# Designing a minibinder against a Catellatospora DUF4240 protein

A surface that mixes exposed hydrophobic side chains with charged ones poses a double problem: a binder must cover the greasy parts without burying a charge that has no partner. The mostly helical site studied here, on a DUF4240 domain-containing protein from Catellatospora, set a tryptophan and a leucine among arginines and carboxylates.

Target sequence, possibly one domain of the protein: MDVDGFWAVIGGARRRCSGDWTGVPAIVARTLSWLPAQEIADFAQLHDRFEHGAYREDLRAACFLINGGYDSDDLFLCFRNWLLVQGRAVYEAALADPDSLADVPAATAVTATGDDLADCEEFLNVAGRAWDRVTGTEEDGLWYELERRQYQVRRDRVPLPAGRPIKRTDRDRMLAVLPRLGALFYDRAIRRLGTDRTATSST

Starting 80-residue minibinder: DRKEWLRDRLISLIQTLRDYVEKIKAARENGDDDEAERARDIFFSLFREALIVLDALSEEDGDDNDFFFDLLEELARQAR

Computed backbone of the complex, before any changes:
């Protein structure tokens, strides 16, 4: 499986979900489960590569804005997987300019209340689920195949996002990098940051 | 017309994929594991191309093309 095949699997799943991206992980896992194990492992390597390609400070700032001031390593991992689920065109546009996410309905509709976030934890393990089903292996079977291929999972090897950190309280800098997302979301995001500090200061 | 070209290419790929499903089945019935593996490798190379063409067609016509997606999944199941 190559890059075009990777994105075609995601694109096909998106179409079957008729704009409800939350259904995409299940369809991707199903599609992968029809393929030979070698194709599933190829998908997993491409998945790790594209997930890591979004491991950048500017996209982490976009995650902070869209997700209402939440800012953790785990949320950013799930946000990058949400970005993959939005498809190739959205992914490539966001890598070229993260502020382009202001054009994405799935981003602008985020309320950042309860579980309504731009995050997709389910997509993290679609290849692993398909691998286990196809090979009859237990948990971590896909990990051992990647190790056999001498593939080094990039997420585990890079401790910091690429680029310069953007101080969340620096409104002028945030809006210089992310003017449209900042106009939509900055006041909401910074308000939560202040609330979280107040909430954690008890006793 | 790019949409018509993509649709014609997809239909041609599907016909070829069906031919390779039959080649895989015939090789398996004859116990020719090497021929079955070669035929499967070619099948999945063409299957990846078909997914790419279907994605491009669906972008051009604004249709989800569920019929073609379902057909491709069924062919993959038979080739596996």
């Amino acid at each position: 499986m190559d890059v075009d095949g990777f994105w075609a699997v995601i694109g096909g799943a998106r179409r079957r979900c008729s704009g409800d991206w939350t259904g995409v992980p299940a369809i991707v896992a199903r599609t992968l489960s029809w393929l030979p194990a070698q194709e599933i492992a190829d998908f997993a390597q491409l998945h790790d590569r594209f997930e890591h390609g979004a491991y950048r400070e500017d996209l982490r700032a976009a995650c902070f804005l869209i997700n209402g001031g939440y800012d953790s390593d785990d949320l950013f991992l799930c946000f990058r997987n949400w970005l993959l689920v939005q498809g190739r065109a959205v992914y490539e546009a966001a890598l070229a300019d993260p502020d382009s996410l202001a054009d994405v309905p799935a981003a602008t509709a985020v309320t950042a209340t309860g579980d309504d976030l731009a995050d997709c934890e389910e997509f993290l393990n679609v290849a692993g689920r398909a691998w286990d089903r196809v090979t009859g292996t237990e948990e971590d079977g896909l990990w051992y195949e990647l190790e056999r291929r001498q593939y080094q999972v990039r997420r585990d090897r890079v401790p910091l996002p690429a680029g310069r950190p953007i101080k969340r309280t620096d409104r002028d800098r945030m809006l210089a990098v992310l003017p449209r997302l900042g106009a939509l979301f900055y006041d909401r995001a910074i308000r939560r940051l202040g609330t979280d500090r107040t909430a954690t200061s008890s006793t | 017309d790019r949409k018509e070209w993509l649709r014609d290419r997809l239909i041609s790929l599907i016909q070829t994929l069906r031919d390779y499903v039959e080649k895989i089945k015939a090789a398996r019935e004859n116990g020719d594991d090497d021929e079955a593996e070669r035929a499967r490798d070619i099948f999945f190379s063409l299957f990846r191309e078909a997914l790419i063409v279907l994605d491009a067609l669906s972008e051009e016509d604004g249709d989800d093309n569920d019929f073609f997606f379902d057909l491709l999944e069924e062919l993959a199941r038979q080739a596996r």

All structures and binding effects here came from computation rather than measurement. Each variant was compared with the parent sequence, meaning the best design up to that point. Residues belong to the binder unless marked as the target's.

## F69Y/R80K

The first replacements were in helix 3 and at the C-terminus. The starting design could not be placed reliably on the target, so F69 and R80 had no assignable contacts. Binding was evaluated for F69Y/R80K, which was predicted to help, and the variant became the parent sequence.

Y69 rested against target G12 and R16. K80 lay along target W34 and L35 and hydrogen-bonded to the backbone of target S33. Both side chains combine a nonpolar body with a polar tip, which may suit this mixed surface, although their contributions were not separated.

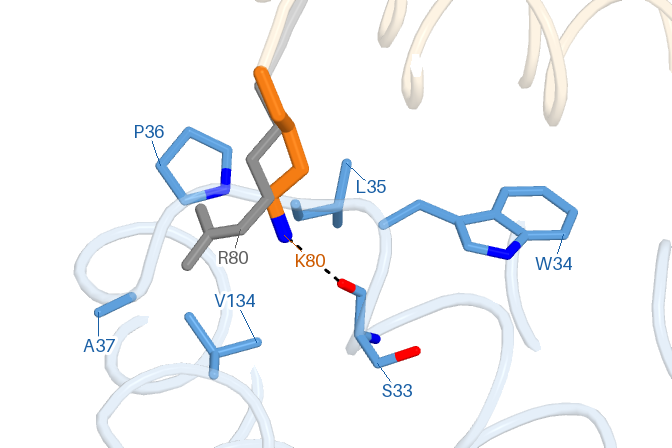
R80K near target S33, W34 and L35, with the old side chain gray, the new one orange and the target's residues blue. Each close-up shows one of several predicted models, with close polar atoms joined by dashes; some don't hold up in repeat predictions, and the text doesn't count them.

## R40W/D66A/E73I

R40 grazed target P36, and D66 grazed target R16. E73, in helix 3, formed a salt bridge with target R30 and both hydrogen-bonded to and leaned on target W34. Per the model, R40W/D66A/E73I probably lowered affinity sharply.

No reliable complex emerged. Isoleucine can supply neither charge nor a side-chain hydrogen bond, making position 73 the likeliest of the three causes.

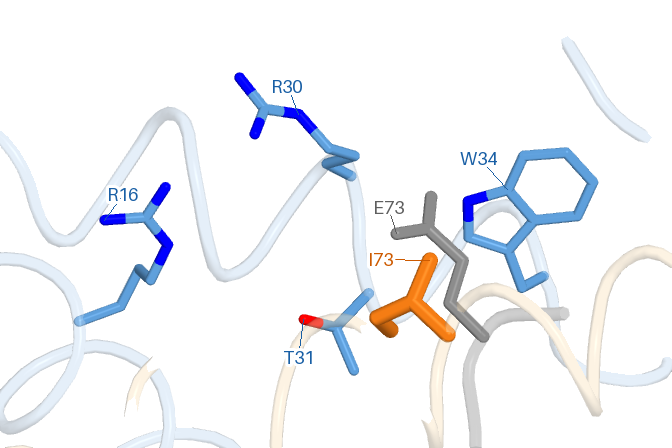
E73I beside target R16, R30, T31 and W34.

## R40E/E73D

This variant revisited R40, at the edge of target P36, and E73, the partner of target R30 and W34. When R40E/E73D was applied, predicted binding weakened greatly.

The binder's position became uncertain. Aspartate keeps the charge but is one methylene shorter, so reach may have mattered, though the charge reversal at position 40 could also have contributed.

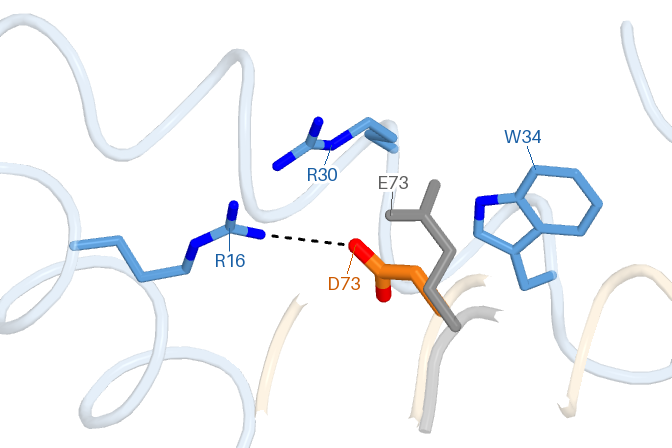
E73D beside target R16, R30 and W34.

## D55E/E59L/E73T

In helix 2, D55 sat against target A8 and G11 and paired with target R15, which E59 brushed. E73 linked target R30 and W34. With D55E/E59L/E73T, computed binding came out weaker than for the parent sequence.

The model found no dependable arrangement. Removing two carboxylates and lengthening another plausibly disturbed the pairing with the target's arginines.

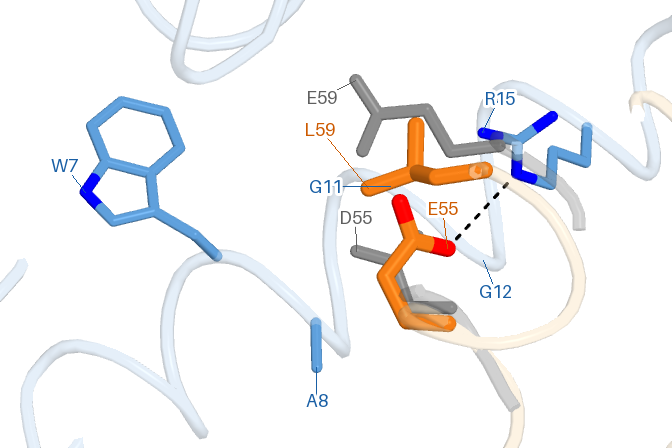
D55E and E59L near target A8, G11, G12 and R15.

## D64P

D64, in the loop before helix 3, had no lasting contact with the target. The binder with D64P was predicted to outbind the parent sequence by a wide margin, and took its place.

P64 settled against target R16, while F44 gained contact with target L35 and A76 with target W34. This lone replacement earned the credit. Proline restricts the backbone, and the distant gains suggested that a stiffer loop helped seat both neighboring helices.

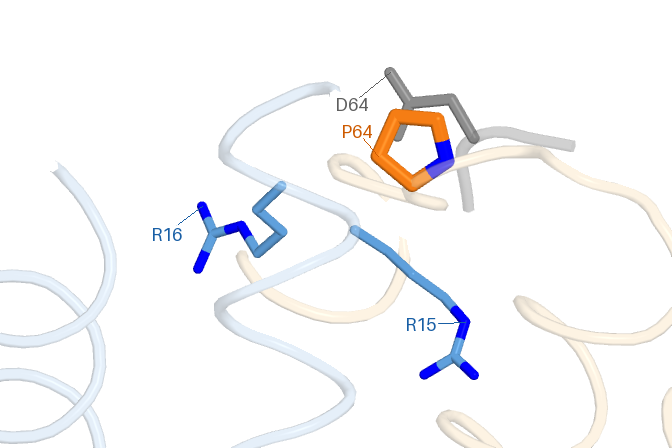
D64P near target R15 and R16.

## Q15A/R40S/A76S

Q15, in helix 1, and R40 now made no steady target contact, while A76 touched target W34. Our calculations indicated that Q15A/R40S/A76S favored complex formation, and all three replacements were carried forward.

A15 and S40 stayed off the interface, S76 kept the contact with target W34, and L51 gained one with target T31. A subtle reseating was possible, but the contacts did not reveal which replacement helped.

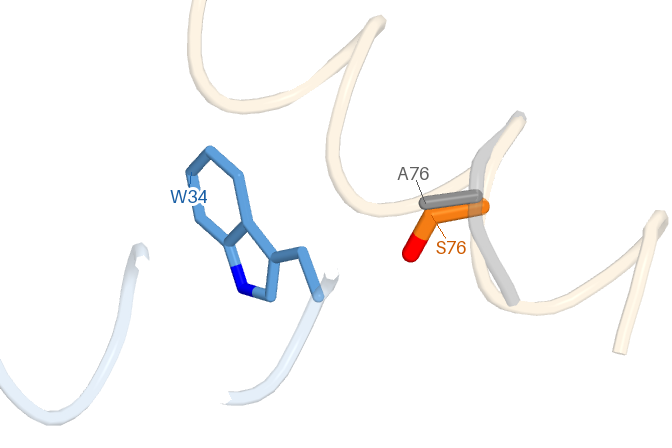
A76S beside target W34.

## K23R/D63G

Neither K23 in helix 1 nor D63 in the loop touched the target consistently. Binding was evaluated for K23R/D63G, which was predicted to hurt.

R23 stayed clear, G63 skimmed target R15, and P64 gained contact with that same arginine. These additions did not explain the decline.

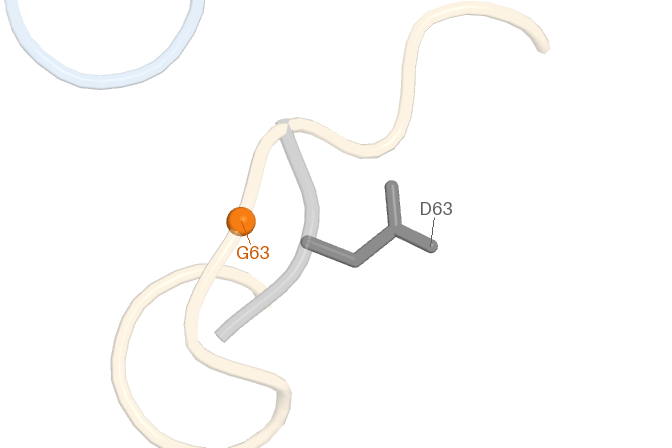
D63G, with no target residue near enough to draw.

## F47L/D61S

F47, in helix 2, lay against target W34 and L35, whereas D61 had no regular partner. Per the model, F47L/D61S probably reduced affinity severely.

L47 only grazed target L35, and S61 remained off the interface. L51 and L72 gained contact with target W34, and Y69 hydrogen-bonded to target T31. This rearrangement apparently could not make up for the broad phenyl ring, though D61S was not excluded as a cause.

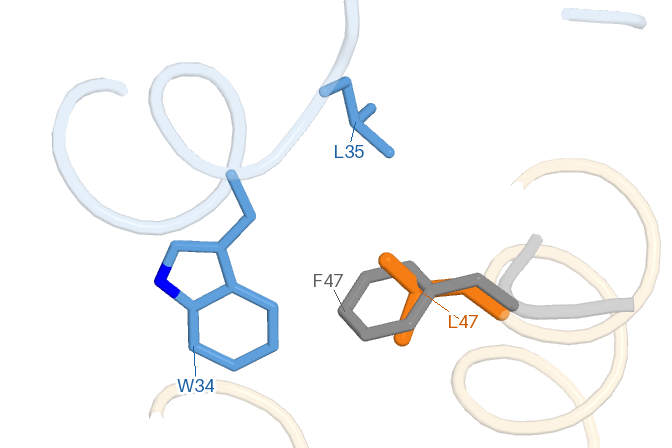
F47L beside target W34 and L35.

## S45A/D63G/F67P

S45, D63 and F67 all lacked persistent target contacts. When S45A/D63G/F67P was applied, predicted binding stayed about the same, and the parent sequence was retained.

A45 and P67 made no steady contacts, G63 brushed target R15, and E59 lost its salt bridge to that arginine. The bridge was perhaps dispensable, or its loss was offset elsewhere.

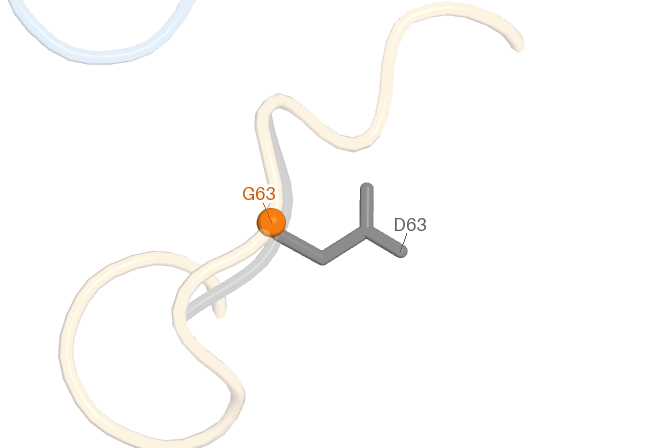
D63G, with no target residue within drawing range.

## D19V/L46Q/D63G

D19 in helix 1, L46 in helix 2 and D63 in the loop had no stable target partners. With D19V/L46Q/D63G, modelled binding came out weaker than for the parent sequence.

V19 and Q46 did not engage the target, G63 again skimmed target R15, and L51 lost target T31. A polar residue at position 46 may have unsettled helix 2, an indirect and untested explanation.

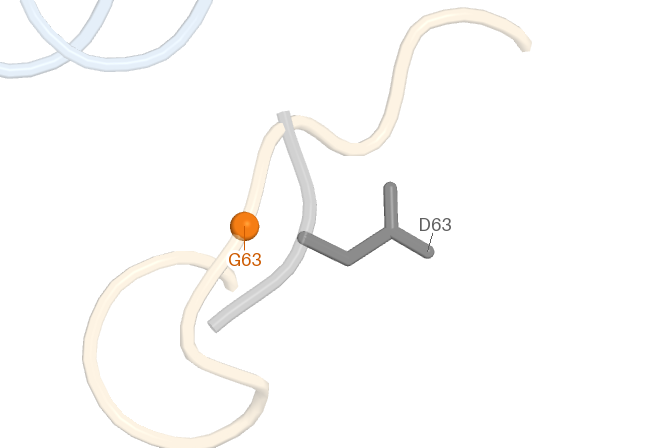
D63G, shown without target residues because none lay close enough.

## F47Y/R48V/E73D

F47 covered target W34 and L35, R48 formed a salt bridge with target E39, and E73 engaged target R30 and W34. The binder with F47Y/R48V/E73D was predicted to underperform the parent sequence by far.

It could not be placed with confidence. A hydroxyl added at a hydrophobic contact, a deleted positive charge and a shortened carboxylate were each plausible causes.

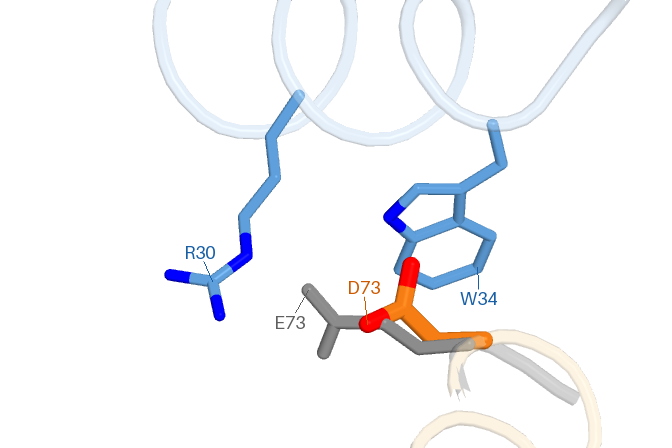
E73D near target R30 and W34, with the variant laid onto the parent sequence's pose.

## F47Y/L51M/S76F

F47 touched target W34 and L35, L51 met target T31, and S76 adjoined target W34. Our calculations indicated that F47Y/L51M/S76F strongly disfavored complex formation.

No trustworthy geometry resulted. Phenylalanine is much larger than the alanine and serine previously accommodated at position 76, so crowding around the target's tryptophan was one possibility.

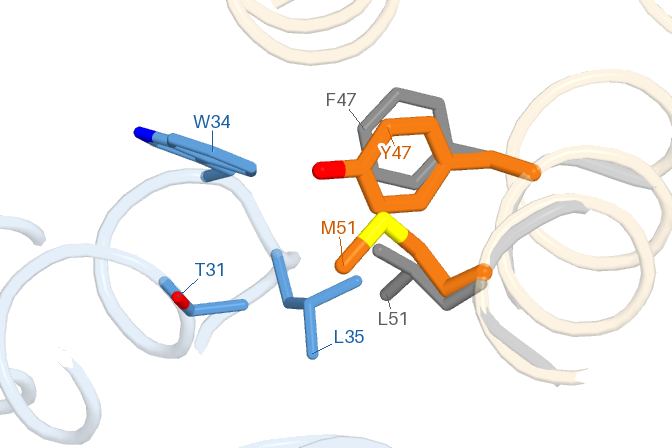
L51M and F47Y near target T31, W34 and L35, overlaid on the parent sequence's pose.

## F47E/D70H/S76H

F47 and S76 both bordered target W34, with F47 also reaching target L35. D70 had no steady contact. Binding was evaluated for F47E/D70H/S76H, which was predicted to hurt greatly.

The complex was no longer well defined. Burying glutamate against hydrophobic side chains would cost desolvation energy, and histidine may have been too bulky at position 76.

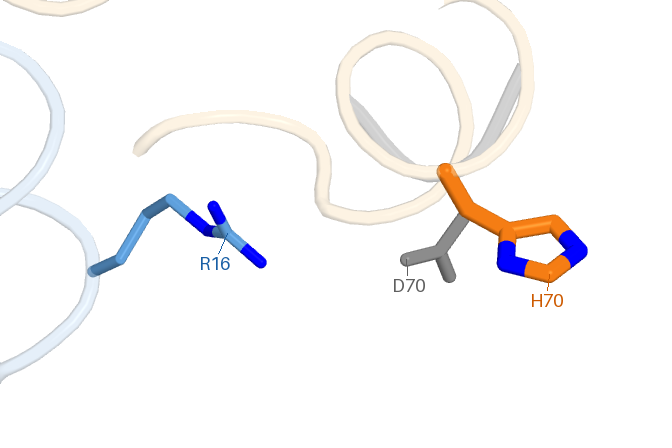
D70H near target R16, superposed on the parent sequence's pose.

## L51A/D55Y/S76P

L51 touched target T31, and S76 touched target W34. D55 nestled against target A8 and G11, hydrogen-bonded to the backbone of target G12 and paired with target R15. Per the model, L51A/D55Y/S76P probably cut affinity drastically.

No reliable pose remained. Tyrosine put an uncharged ring where a compact carboxylate had fitted, alanine shortened a hydrophobic contact, and proline may have distorted helix 3.

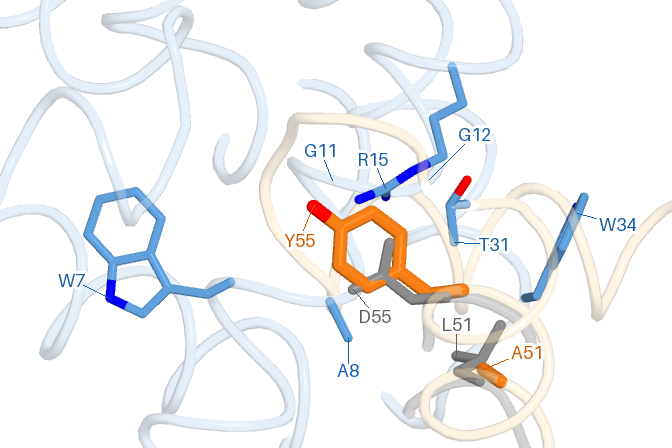
D55Y and L51A near target A8, G11, G12, R15 and T31, laid onto the parent sequence's pose.

## F44L

F44, in helix 2, rested on target P36. When F44L was applied, predicted binding weakened substantially.

L44 still touched target P36 and also reached target E39, but L51 lost target T31. With no other replacement involved, the result pointed to the phenyl ring itself. Aromatic faces stack well on proline, and this one may have helped position the helix.

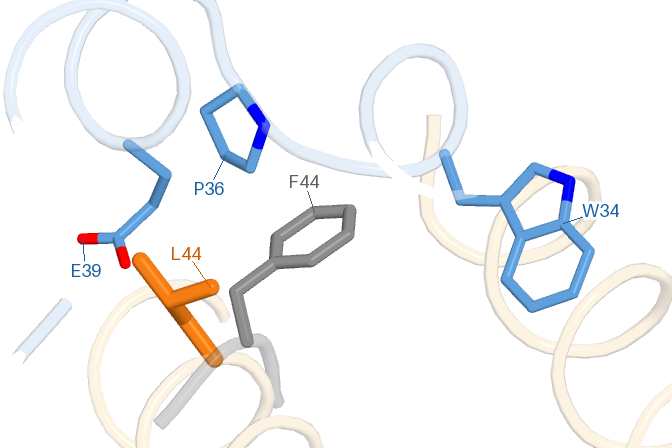
F44L near target W34, P36 and E39.

## L51M/I52W/S76G

L51 met target T31, I52 fitted against target D4, G5 and A8, and S76 adjoined target W34. With L51M/I52W/S76G, computed binding came out far weaker than for the parent sequence.

The binder's placement was unresolved. Small residues on the target's first helix allow a close approach that tryptophan might obstruct, and glycine could have loosened helix 3.

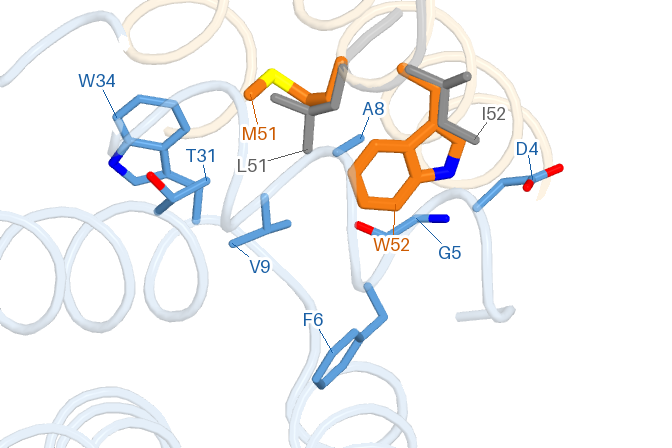
I52W and L51M near target D4, G5, A8 and T31, overlaid on the parent sequence's pose.

## R9E/D63G

R9 in helix 1 and D63 in the loop made no sustained target contact. The binder with R9E/D63G was predicted to underperform the parent sequence.

E9 stayed away and G63 brushed target R15, so the contacts left the decline unexplained. Glycine might have loosened the loop, but D63G was never tried alone and had also appeared in a neutral variant.

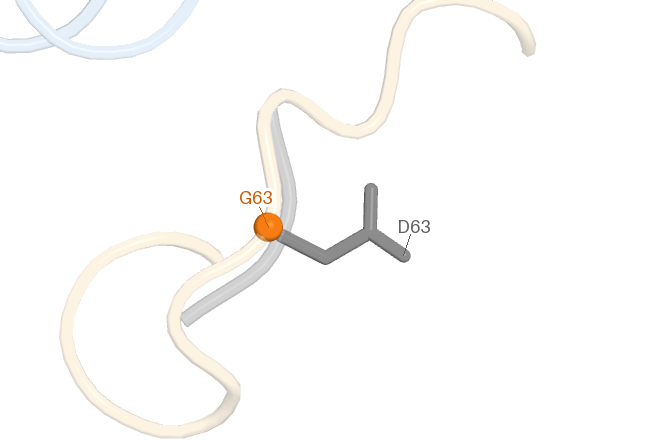
D63G, with no target residue close enough to appear.

## F47W/D66E/Y69T

F47 lay on target W34 and L35, D66 now formed a salt bridge with target R16, and Y69 touched target R16 and W34. Our calculations indicated that F47W/D66E/Y69T heavily disfavored complex formation.

The model gave no dependable complex. A larger ring at position 47, a longer acid at 66 and a missing ring at 69 could each have spoiled the fit.

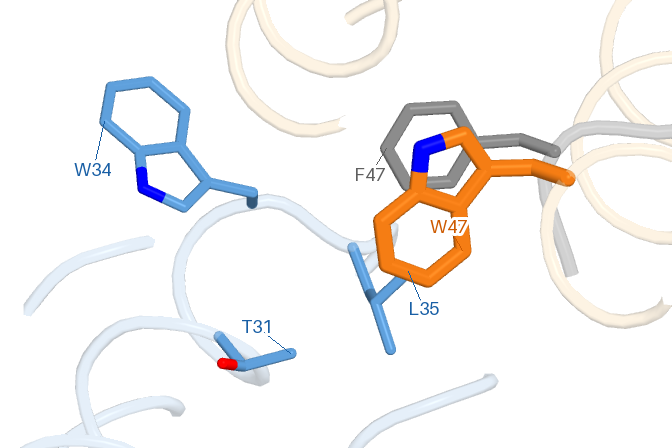
F47W beside target T31, W34 and L35.

## What the predictions favored

The best design carried Q15A/R40S/D64P/F69Y/A76S/R80K. It had a confidently modelled interface and was predicted to bind far better than the starting design.

Final sequence: DRKEWLRDRLISLIATLRDYVEKIKAARENGDDDEAERASDIFFSLFREALIVLDALSEEDGDPNDFFYDLLEELSRQAK

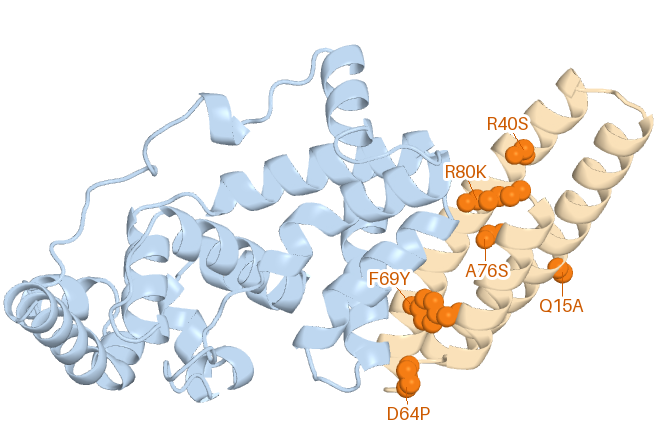
The final complex, with the target pale blue, the binder pale orange and side chains that differ from the start as orange spheres.

The predictions favored an interface built from helices 2 and 3 around target W34. F47, Y69, E73, S76 and K80 surrounded that tryptophan, combining aromatic rings, long polar side chains and a small residue at position 76. F44 covered target P36, while the aliphatic L51 and I52 met target T31 and the target's first helix, respectively.

Complementary charges completed the fit: D55 and E59 with target R15, D66 with target R16, E73 with target R30, and R48 with target E39. The clearest evidence, from single replacements, favored proline at position 64 and phenylalanine at position 44.

The remaining cautions came from combined replacements and were less certain. The predictions argued against exchanging F47 even for another aromatic residue, shortening or neutralizing E73, enlarging I52 or D55, and putting bulky or helix-breaking residues at position 76. Overall, they favored matching side-chain size and reach as closely as charge and hydrophobicity.